# Nanobody recognition of 2-C-methyl-D-erythritol 2,4-cyclodiphosphate synthase

The target was 2-C-methyl-D-erythritol 2,4-cyclodiphosphate synthase from a Gammaproteobacteria bacterium.

Target sequence: MTSDLRIGFGVDYHQIQKGNSMILGGIEIDCGYSIIAHSDGDIILHSVCDALLGAASMGDLGTVFTEDESTKNISSSVLLNQVLNLISKGSYQIVNLDITYVGEVPRISKHREKILSNLSKLMNLNEELLSIKSTTTDKLGAIGNREGIACYCSALIQKK

Starting nanobody, numbered sequentially: QVQLVESGGGLVQPGGSLRLSCAASRSISSYVMLGWYRQAPGKERESVASHFKNGKTTYADSVKGRFTISRDNAKNTVYLQMNSLKPEDTAVYYCTTYKFYTNEDSWGQGTQVTVSS

Co-folded model of the target and the binder:
């Protein structure tokens, strides 16, 4: 069937502080910093969720929550699973994702294979369809001062 | 859990129309997806139409242009307007809701639609 291709773009930012570890892409990374968040603060998974929702024209994570189920701590892996269910209910399938992490810490390159393997498992998606890259801000601004991190995700989906 | 009660099914001739209704026991405004599925004898249940919280609708290719899903949040009701009905539309039609936070689907008991001369 000729497919309807759709692009989505997700963006997430969080403050960080001195601490033990971060959860990024579902992987705990011992890096001497922790994310300041209500949840696990996994900006990789959050940006993936928002990219997929955006591509499907379903809004973002803030749009899909209900007020009466309120803001209990929920792991980002569980959120991703529910977003994947929602994408499937819209009759879409994922074509590929491209992820860019921006931060001085941690060094994503040291953990790239582990993150990709875990994303592949969580999303039931061939690793060849996933890419993660990283950069710093060249010490500019809050991210360059190790006060924050960002993640950007592009997603391509198509109608099944 | 939420109770969903379908109505409006019945026997209709090819080319005819029916409007299905699904009454929910609580507010539907918070569900991320409301939908209609159908199951013909000996076949698997299949998606017919979905209405997402943000207003987006989707349809199976076999019903596109003939069926319209809509919602009335004030009445806690979901509708399926079925026009230009064909014998292959014969099935039990189920209303469904999906709650994102709990990852839970709820289903109605179904209503029979029979398209026959």
């Amino acid at each position: 069937m000729t497919s309807d291709l759709r692009i989505g773009f997700g963006v997430d930012y969080h403050q960080i502080q001195k601490g033990n570890s971060m959860i990024l892409g579902g992987i705990e990374i011992d890096c001497g910093y922790s994310i300041i968040a209500h949840s696990d603060g996994d900006i990789i998974l959050h940006s993936v969720c928002d990219a997929l929702l955006g591509a499907a024209s379903m809004g973002d994570l803030g749009t899909v929550f209900t007020e009466d189920e309120s803001t209990k701590n929920i792991s980002s892996s569980v959120l991703l699973n529910q977003v994947l269910n929602l994408i499937s209910k819209g009759s879409y399938q994922i074509v590929n994702l491209d992820i860019t992490y921006v931060g001085e810490v941690p060094r994503i390159s040291k953990h790239r294979e582990k993150i990709l393997s875990n994303l592949s498992k969580l999303m039931n998606l061939n690793e060849e369809l996933l890419s993660i890259k990283s950069t710093t801000t060249d010490k500019l601004g809050a991210i360059g001062n190790r006060e924050g991190i960002a993640c950007y995700c592009s997603a391509l989906i198509q109608k099944k | 859990q939420v109770q969903l009660v379908e109505s409006g099914g019945g026997l209709v001739q090819p080319g005819g129309s029916l409007r299905l209704s699904c009454a929910a026991s609580r507010s539907i405004s918070s569900y991320v997806m409301l939908g209609w599925y159908r199951q013909a004898p000996g076949k698997e249940r299949e998606s017919v139409a979905s209405h997402f919280k943000n207003g987006k609708t989707t349809y199976a290719d076999s019903v596109k242009g003939r069926f319209t899903i809509s919602r009335d949040n004030a009445k806690n009701t979901v509708y399926l307007q079925m026009n230009s009905l064909k014998p292959e539309d014969t099935a039990v039609y189920y209303c469904t809701t999906y709650k994102f936070y709990t990852n839970e689907d709820s289903w109605g008991q179904g209503t029979q639609v029979t398209v026959s001369s």

All structures and binding outcomes described here were computed rather than measured.

## Step 1: Asn54Arg and Asn103Glu

With Asn54Arg and Asn103Glu, predicted affinity decreased sharply. In the starting nanobody, Asn54 in CDR2 hydrogen-bonded to the target's Ser57 backbone and lay against Met58, while Asn103 in CDR3 touched target Gln82 and hydrogen-bonded to Asn85. Longer, charged side chains may have fitted these sites poorly, but the variant could not be placed reliably. The start remained the working design.

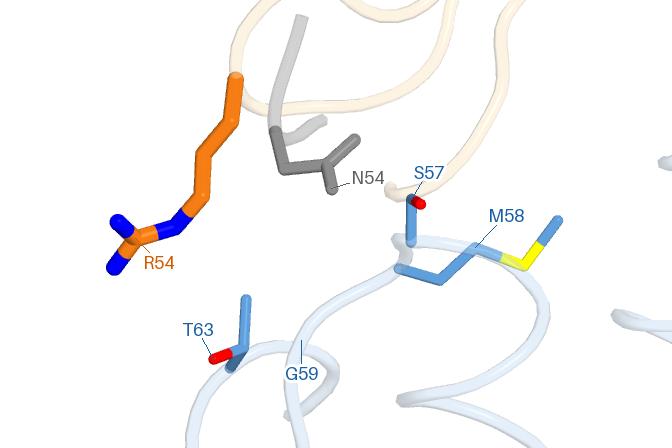
Asn54Arg overlaid on the earlier pose near target Ser57 and Met58, with the old side chain gray, the new one orange and target residues blue. Throughout, dashed lines are the polar contacts of just the one model drawn; the discussion ignores those that don't recur across predictions.

## Step 2: Asn54Tyr and Phe100His

Asn54Tyr with Phe100His was expected to hurt greatly and was dropped. Phe100 in CDR3 had occupied a largely hydrophobic patch formed by target Val64, Leu79, Gln82, Val83 and Leu86. Polar histidine might have suited it badly, or tyrosine might have crowded position 54; no dependable structure emerged to distinguish these possibilities.

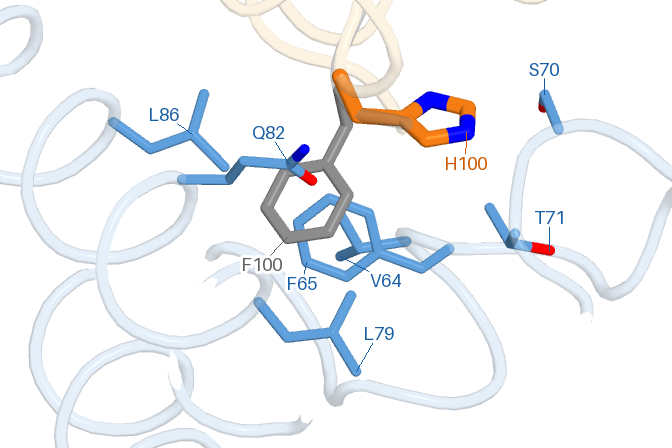
Phe100His with target Val64, Leu79, Gln82 and Leu86.

## Step 3: Thr58Gln and Tyr101Gly

Combining Thr58Gln and Tyr101Gly increased predicted affinity, and both entered the working design. Threonine in CDR2 had made no lasting contact, whereas the longer glutamine hydrogen-bonded to target Tyr92. Glycine gave up the tyrosine's packing against target Phe65, Glu69, Lys72 and Ile74 but kept the backbone hydrogen bond to Gln82. The ring was evidently dispensable in this combination.

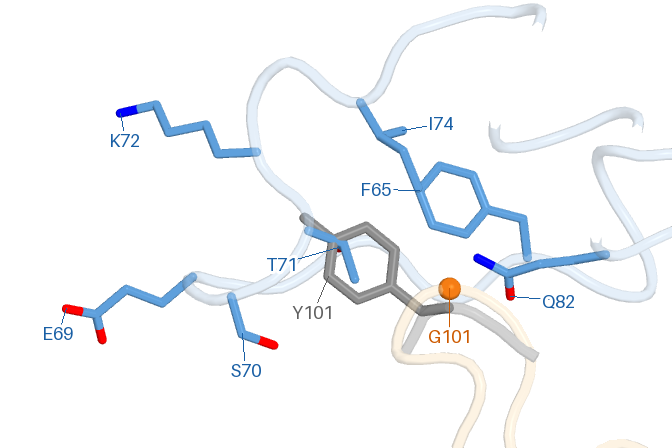
Tyr101Gly with target Phe65, Glu69, Lys72, Ile74 and Gln82.

## Step 4: Lys53Arg and Asn103Pro

The variant carrying Lys53Arg and Asn103Pro was expected to be a much weaker binder and was discarded. Lys53 in CDR2 had hydrogen-bonded to target Thr66, and the Asn103 backbone to target Gln82. Proline lacks an amide hydrogen and restricts loop shape, while arginine is bulkier than lysine. Either could have mattered, as the binding geometry was left uncertain.

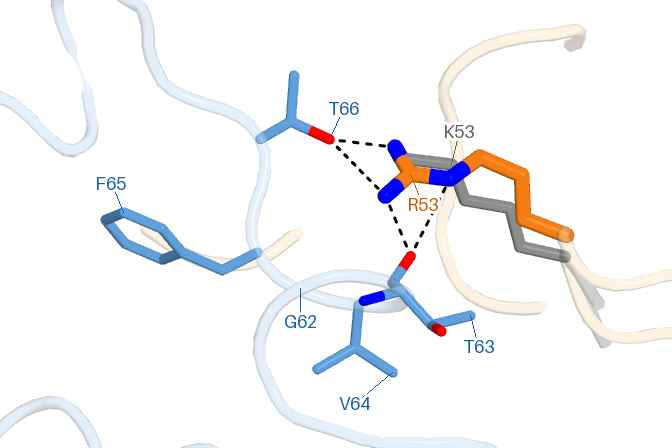
Lys53Arg with target Thr63, Phe65 and Thr66.

## Step 5: Phe100Tyr and Asp105Tyr

Phe100Tyr and Asp105Tyr together lowered predicted affinity steeply, so neither was kept. One added a hydroxyl to a ring in hydrophobic surroundings; the other removed the CDR3 carboxylate that formed a salt bridge with target Lys89. Both were plausible liabilities, though no trustworthy complex was obtained.

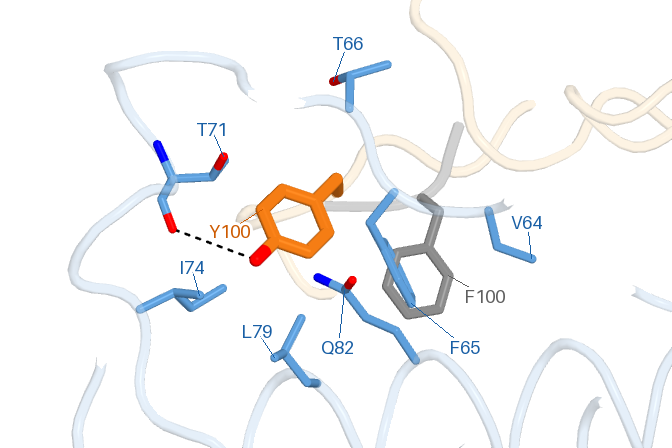
Phe100Tyr with target Val64, Phe65, Leu79 and Gln82.

## Step 6: Gln58Leu and Gly101Ser

Gln58Leu with Gly101Ser left predicted affinity about the same, and the working design stood. Leucine exchanged the hydrogen bond to target Tyr92 for packing on Gly90. Serine kept the backbone bond to target Gln82, touched Phe65 and hydrogen-bonded to Glu69. Meanwhile, the binder's Phe100 lost contact with target Leu61 and Leu86, so gains and losses may have cancelled.

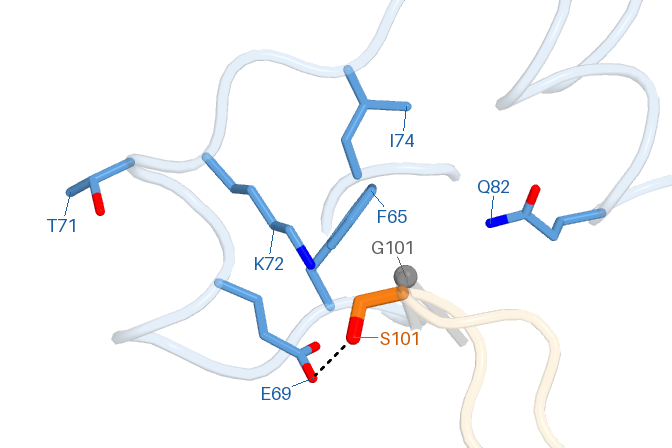
Gly101Ser with target Phe65, Glu69 and Gln82.

## Step 7: Asn54Ser

Asn54Ser alone was expected to help and joined the working design. Serine preserved both the hydrogen bond to the target's Ser57 backbone and the contact with Met58. Nearby, the binder's Phe52 regained target Leu86, and its Gln58 switched from target Tyr92 to the Lys89 backbone. The smaller side chain perhaps let CDR2 settle more comfortably.

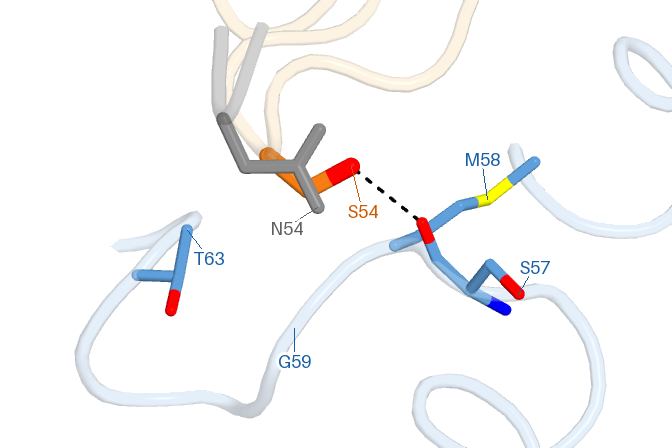
Asn54Ser with target Ser57, Met58, Gly59 and Thr63.

## Step 8: Phe52Asp and Gly101Ser

Predicted affinity fell far with Phe52Asp and Gly101Ser, which were rejected. Phe52 in CDR2 had rested on target Met58 and Leu86, but aspartate found no stable partner. The nanobody shifted, its Ser54 lost both contacts, and Ser101 only grazed target Ile74 and Gln82. Because Ser101 had been tolerated in step 6, putting a charge beside hydrophobic residues was the likelier cause.

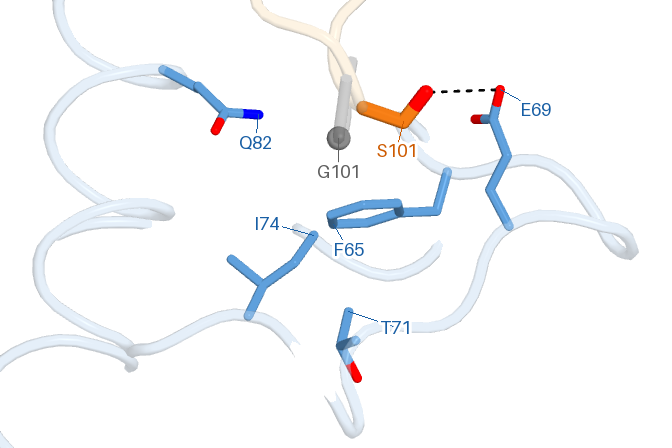
Gly101Ser with target Ile74 and Gln82.

## Step 9: Tyr98Gly

The single mutation Tyr98Gly was expected to hurt severely and was not retained. This CDR3 tyrosine had lain against target Leu86 and Lys89, and without it no convincing binding mode was found. Glycine presumably removed essential packing and may also have loosened the loop.

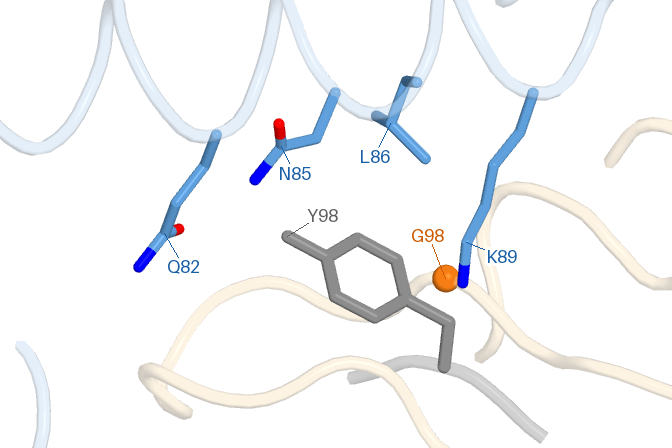
Tyr98Gly with target Gln82, Asn85, Leu86 and Lys89.

## Step 10: Phe52Leu and Ser54Ile

Phe52Leu plus Ser54Ile gave what was expected to be a weaker binder, leaving the working design unchanged. Leucine still touched target Met58 but no longer reached Leu86. Isoleucine packed on target Met58 and Thr63 but lost the hydrogen bond to Ser57. Hydrophobicity alone apparently could not replace the ring's reach and the hydroxyl's bonding.

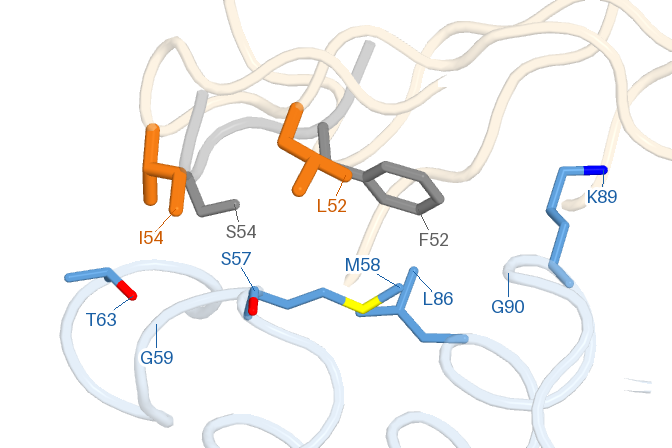
Ser54Ile and Phe52Leu with target Ser57, Met58, Thr63 and Leu86.

## Step 11: Val32Ala and Phe100Ile

Predicted affinity increased with Val32Ala and Phe100Ile, and both were carried forward. Alanine in CDR1 kept target Leu86 but released Val64. Isoleucine retained target Val64, Phe65, Gln82 and Leu86 while giving up Leu61, Leu79 and Val83. The binder's Tyr98 gained a hydrogen bond to the target's Gln82 backbone and packing on Asn85. Trimming the two side chains may have let Tyr98 sit closer to this helix.

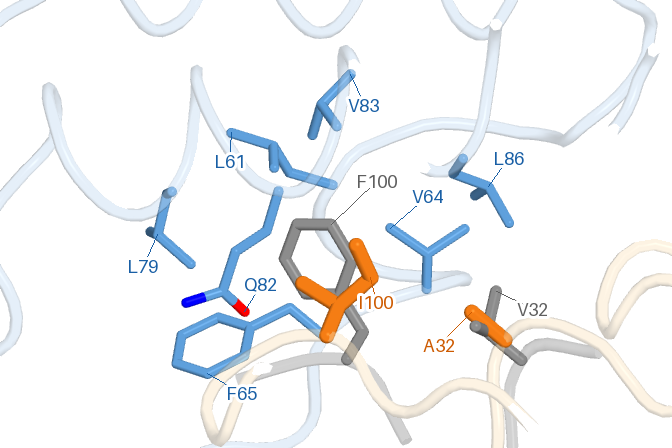
Phe100Ile and Val32Ala with target Val64, Phe65, Gln82 and Leu86.

## Step 12: Ala32Phe and Asn103Ser

Ala32Phe with Asn103Ser was expected to bind much more weakly and was set aside. A phenyl ring may have been too large where alanine met target Leu86, or serine too short to reproduce the asparagine's contacts with target Gln82 and Asn85. The modelled complex was too uncertain to tell.

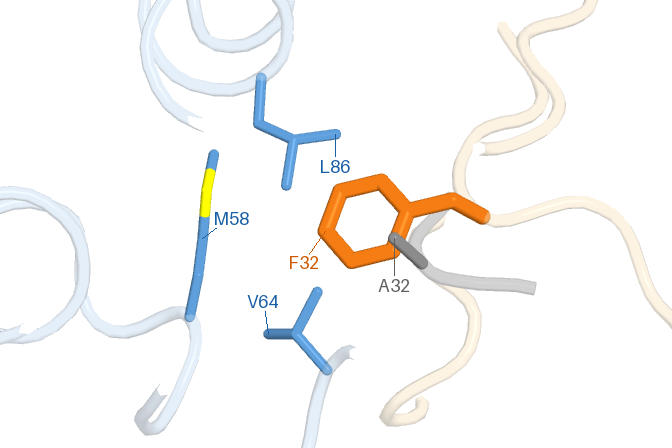
Ala32Phe with target Met58, Val64 and Leu86.

## Step 13: Lys56Gln and Ile100Tyr

Lys56Gln and Ile100Tyr brought a large decrease in predicted affinity and were abandoned. Glutamine in CDR2 removed a positive charge near target Arg6, but lost the lysine's hydrogen bonds to target Tyr92 and the Ala56 backbone. Tyrosine reached target Leu79 and Val83 and bonded to the Leu79 backbone, yet lost Leu86. The binder's Tyr98 and Asn103 also lost hydrogen bonds to target Gln82, suggesting that the larger residue disturbed CDR3.

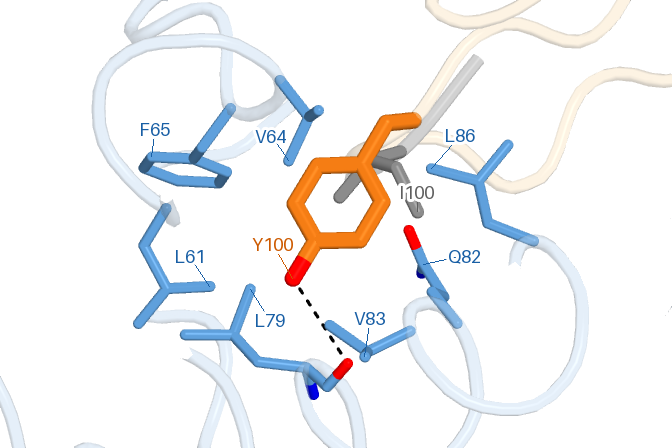
Ile100Tyr with target Val64, Leu79, Gln82, Val83 and Leu86.

## Step 14: Lys56Thr and Tyr98Glu

Pairing Lys56Thr with Tyr98Glu was expected to hurt badly, and neither was adopted. Threonine replaced the lysine's hydrogen bonds with one to the target's Ser57 backbone. Glutamate formed a salt bridge with target Lys89 but surrendered the tyrosine's contacts with Gln82, Asn85 and Leu86. The new ion pair seemed a poor substitute for the ring, although the lysine's loss could also have contributed.

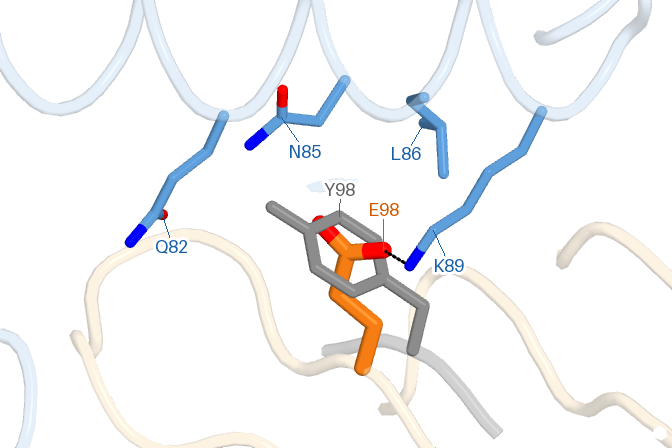
Tyr98Glu with target Gln82, Asn85, Leu86 and Lys89.

## Step 15: Ala32Ser and Gly101Tyr

Ala32Ser with Gly101Tyr decreased predicted affinity, so the working design was retained. Serine still touched target Leu86, but brought a polar group to it. Tyrosine restored packing on target Phe65 and Glu69, while the binder's Tyr98 lost target Asn85 and Asn103 lost its backbone bond to target Gln82. As step 3 had suggested, extra contacts at position 101 did not ensure a better predicted fit.

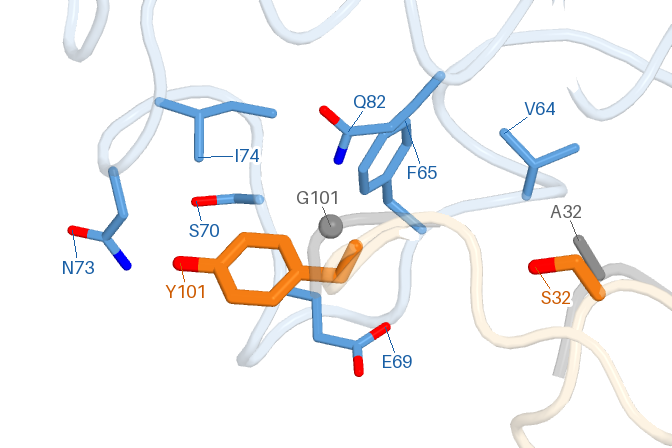
Gly101Tyr and Ala32Ser with target Val64, Phe65, Glu69 and Gln82.

## What the predictions favored

The best design came from step 11 and carried Val32Ala, Asn54Ser, Thr58Gln, Phe100Ile and Tyr101Gly. It had a confidently modelled interface and was expected to be a much stronger binder than the start.

Final sequence: QVQLVESGGGLVQPGGSLRLSCAASRSISSYAMLGWYRQAPGKERESVASHFKSGKTQYADSVKGRFTISRDNAKNTVYLQMNSLKPEDTAVYYCTTYKIGTNEDSWGQGTQVTVSS

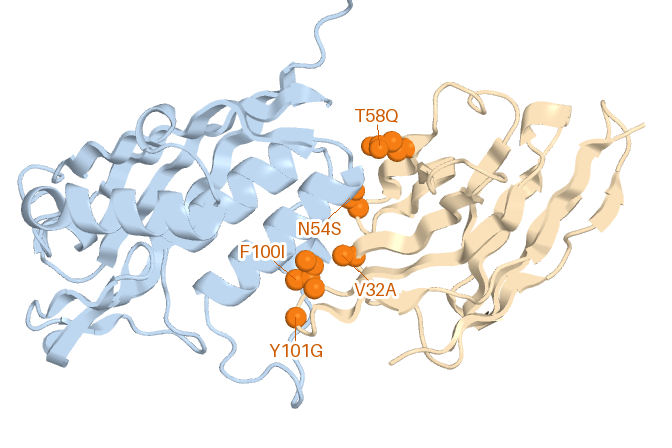
The final complex, with the target pale blue, the nanobody pale orange and side chains differing from the start shown as orange spheres.

The predictions favored hydrophobic cover around target Leu86: aromatic rings at binder positions 52 and 98, compact isoleucine at 100 and small alanine at 32. Around this core they favored a small hydrogen-bonding residue at 54 for target Ser57, and glycine at 101 with its backbone bonded to target Gln82. Binder Lys53, Lys56, Gln58, Asn103 and Asp105 supplied further polar contacts, the last pairing with target Lys89.

Only Ser54 and Tyr98 were supported by single mutations; the other preferences were inferred from pairs. With that caution, the predictions argued against removing the rings at 52 or 98, adding bulk at 32 or 54, placing polar rings at 100, or sacrificing the hydrogen bonds of Lys56 and Asn103.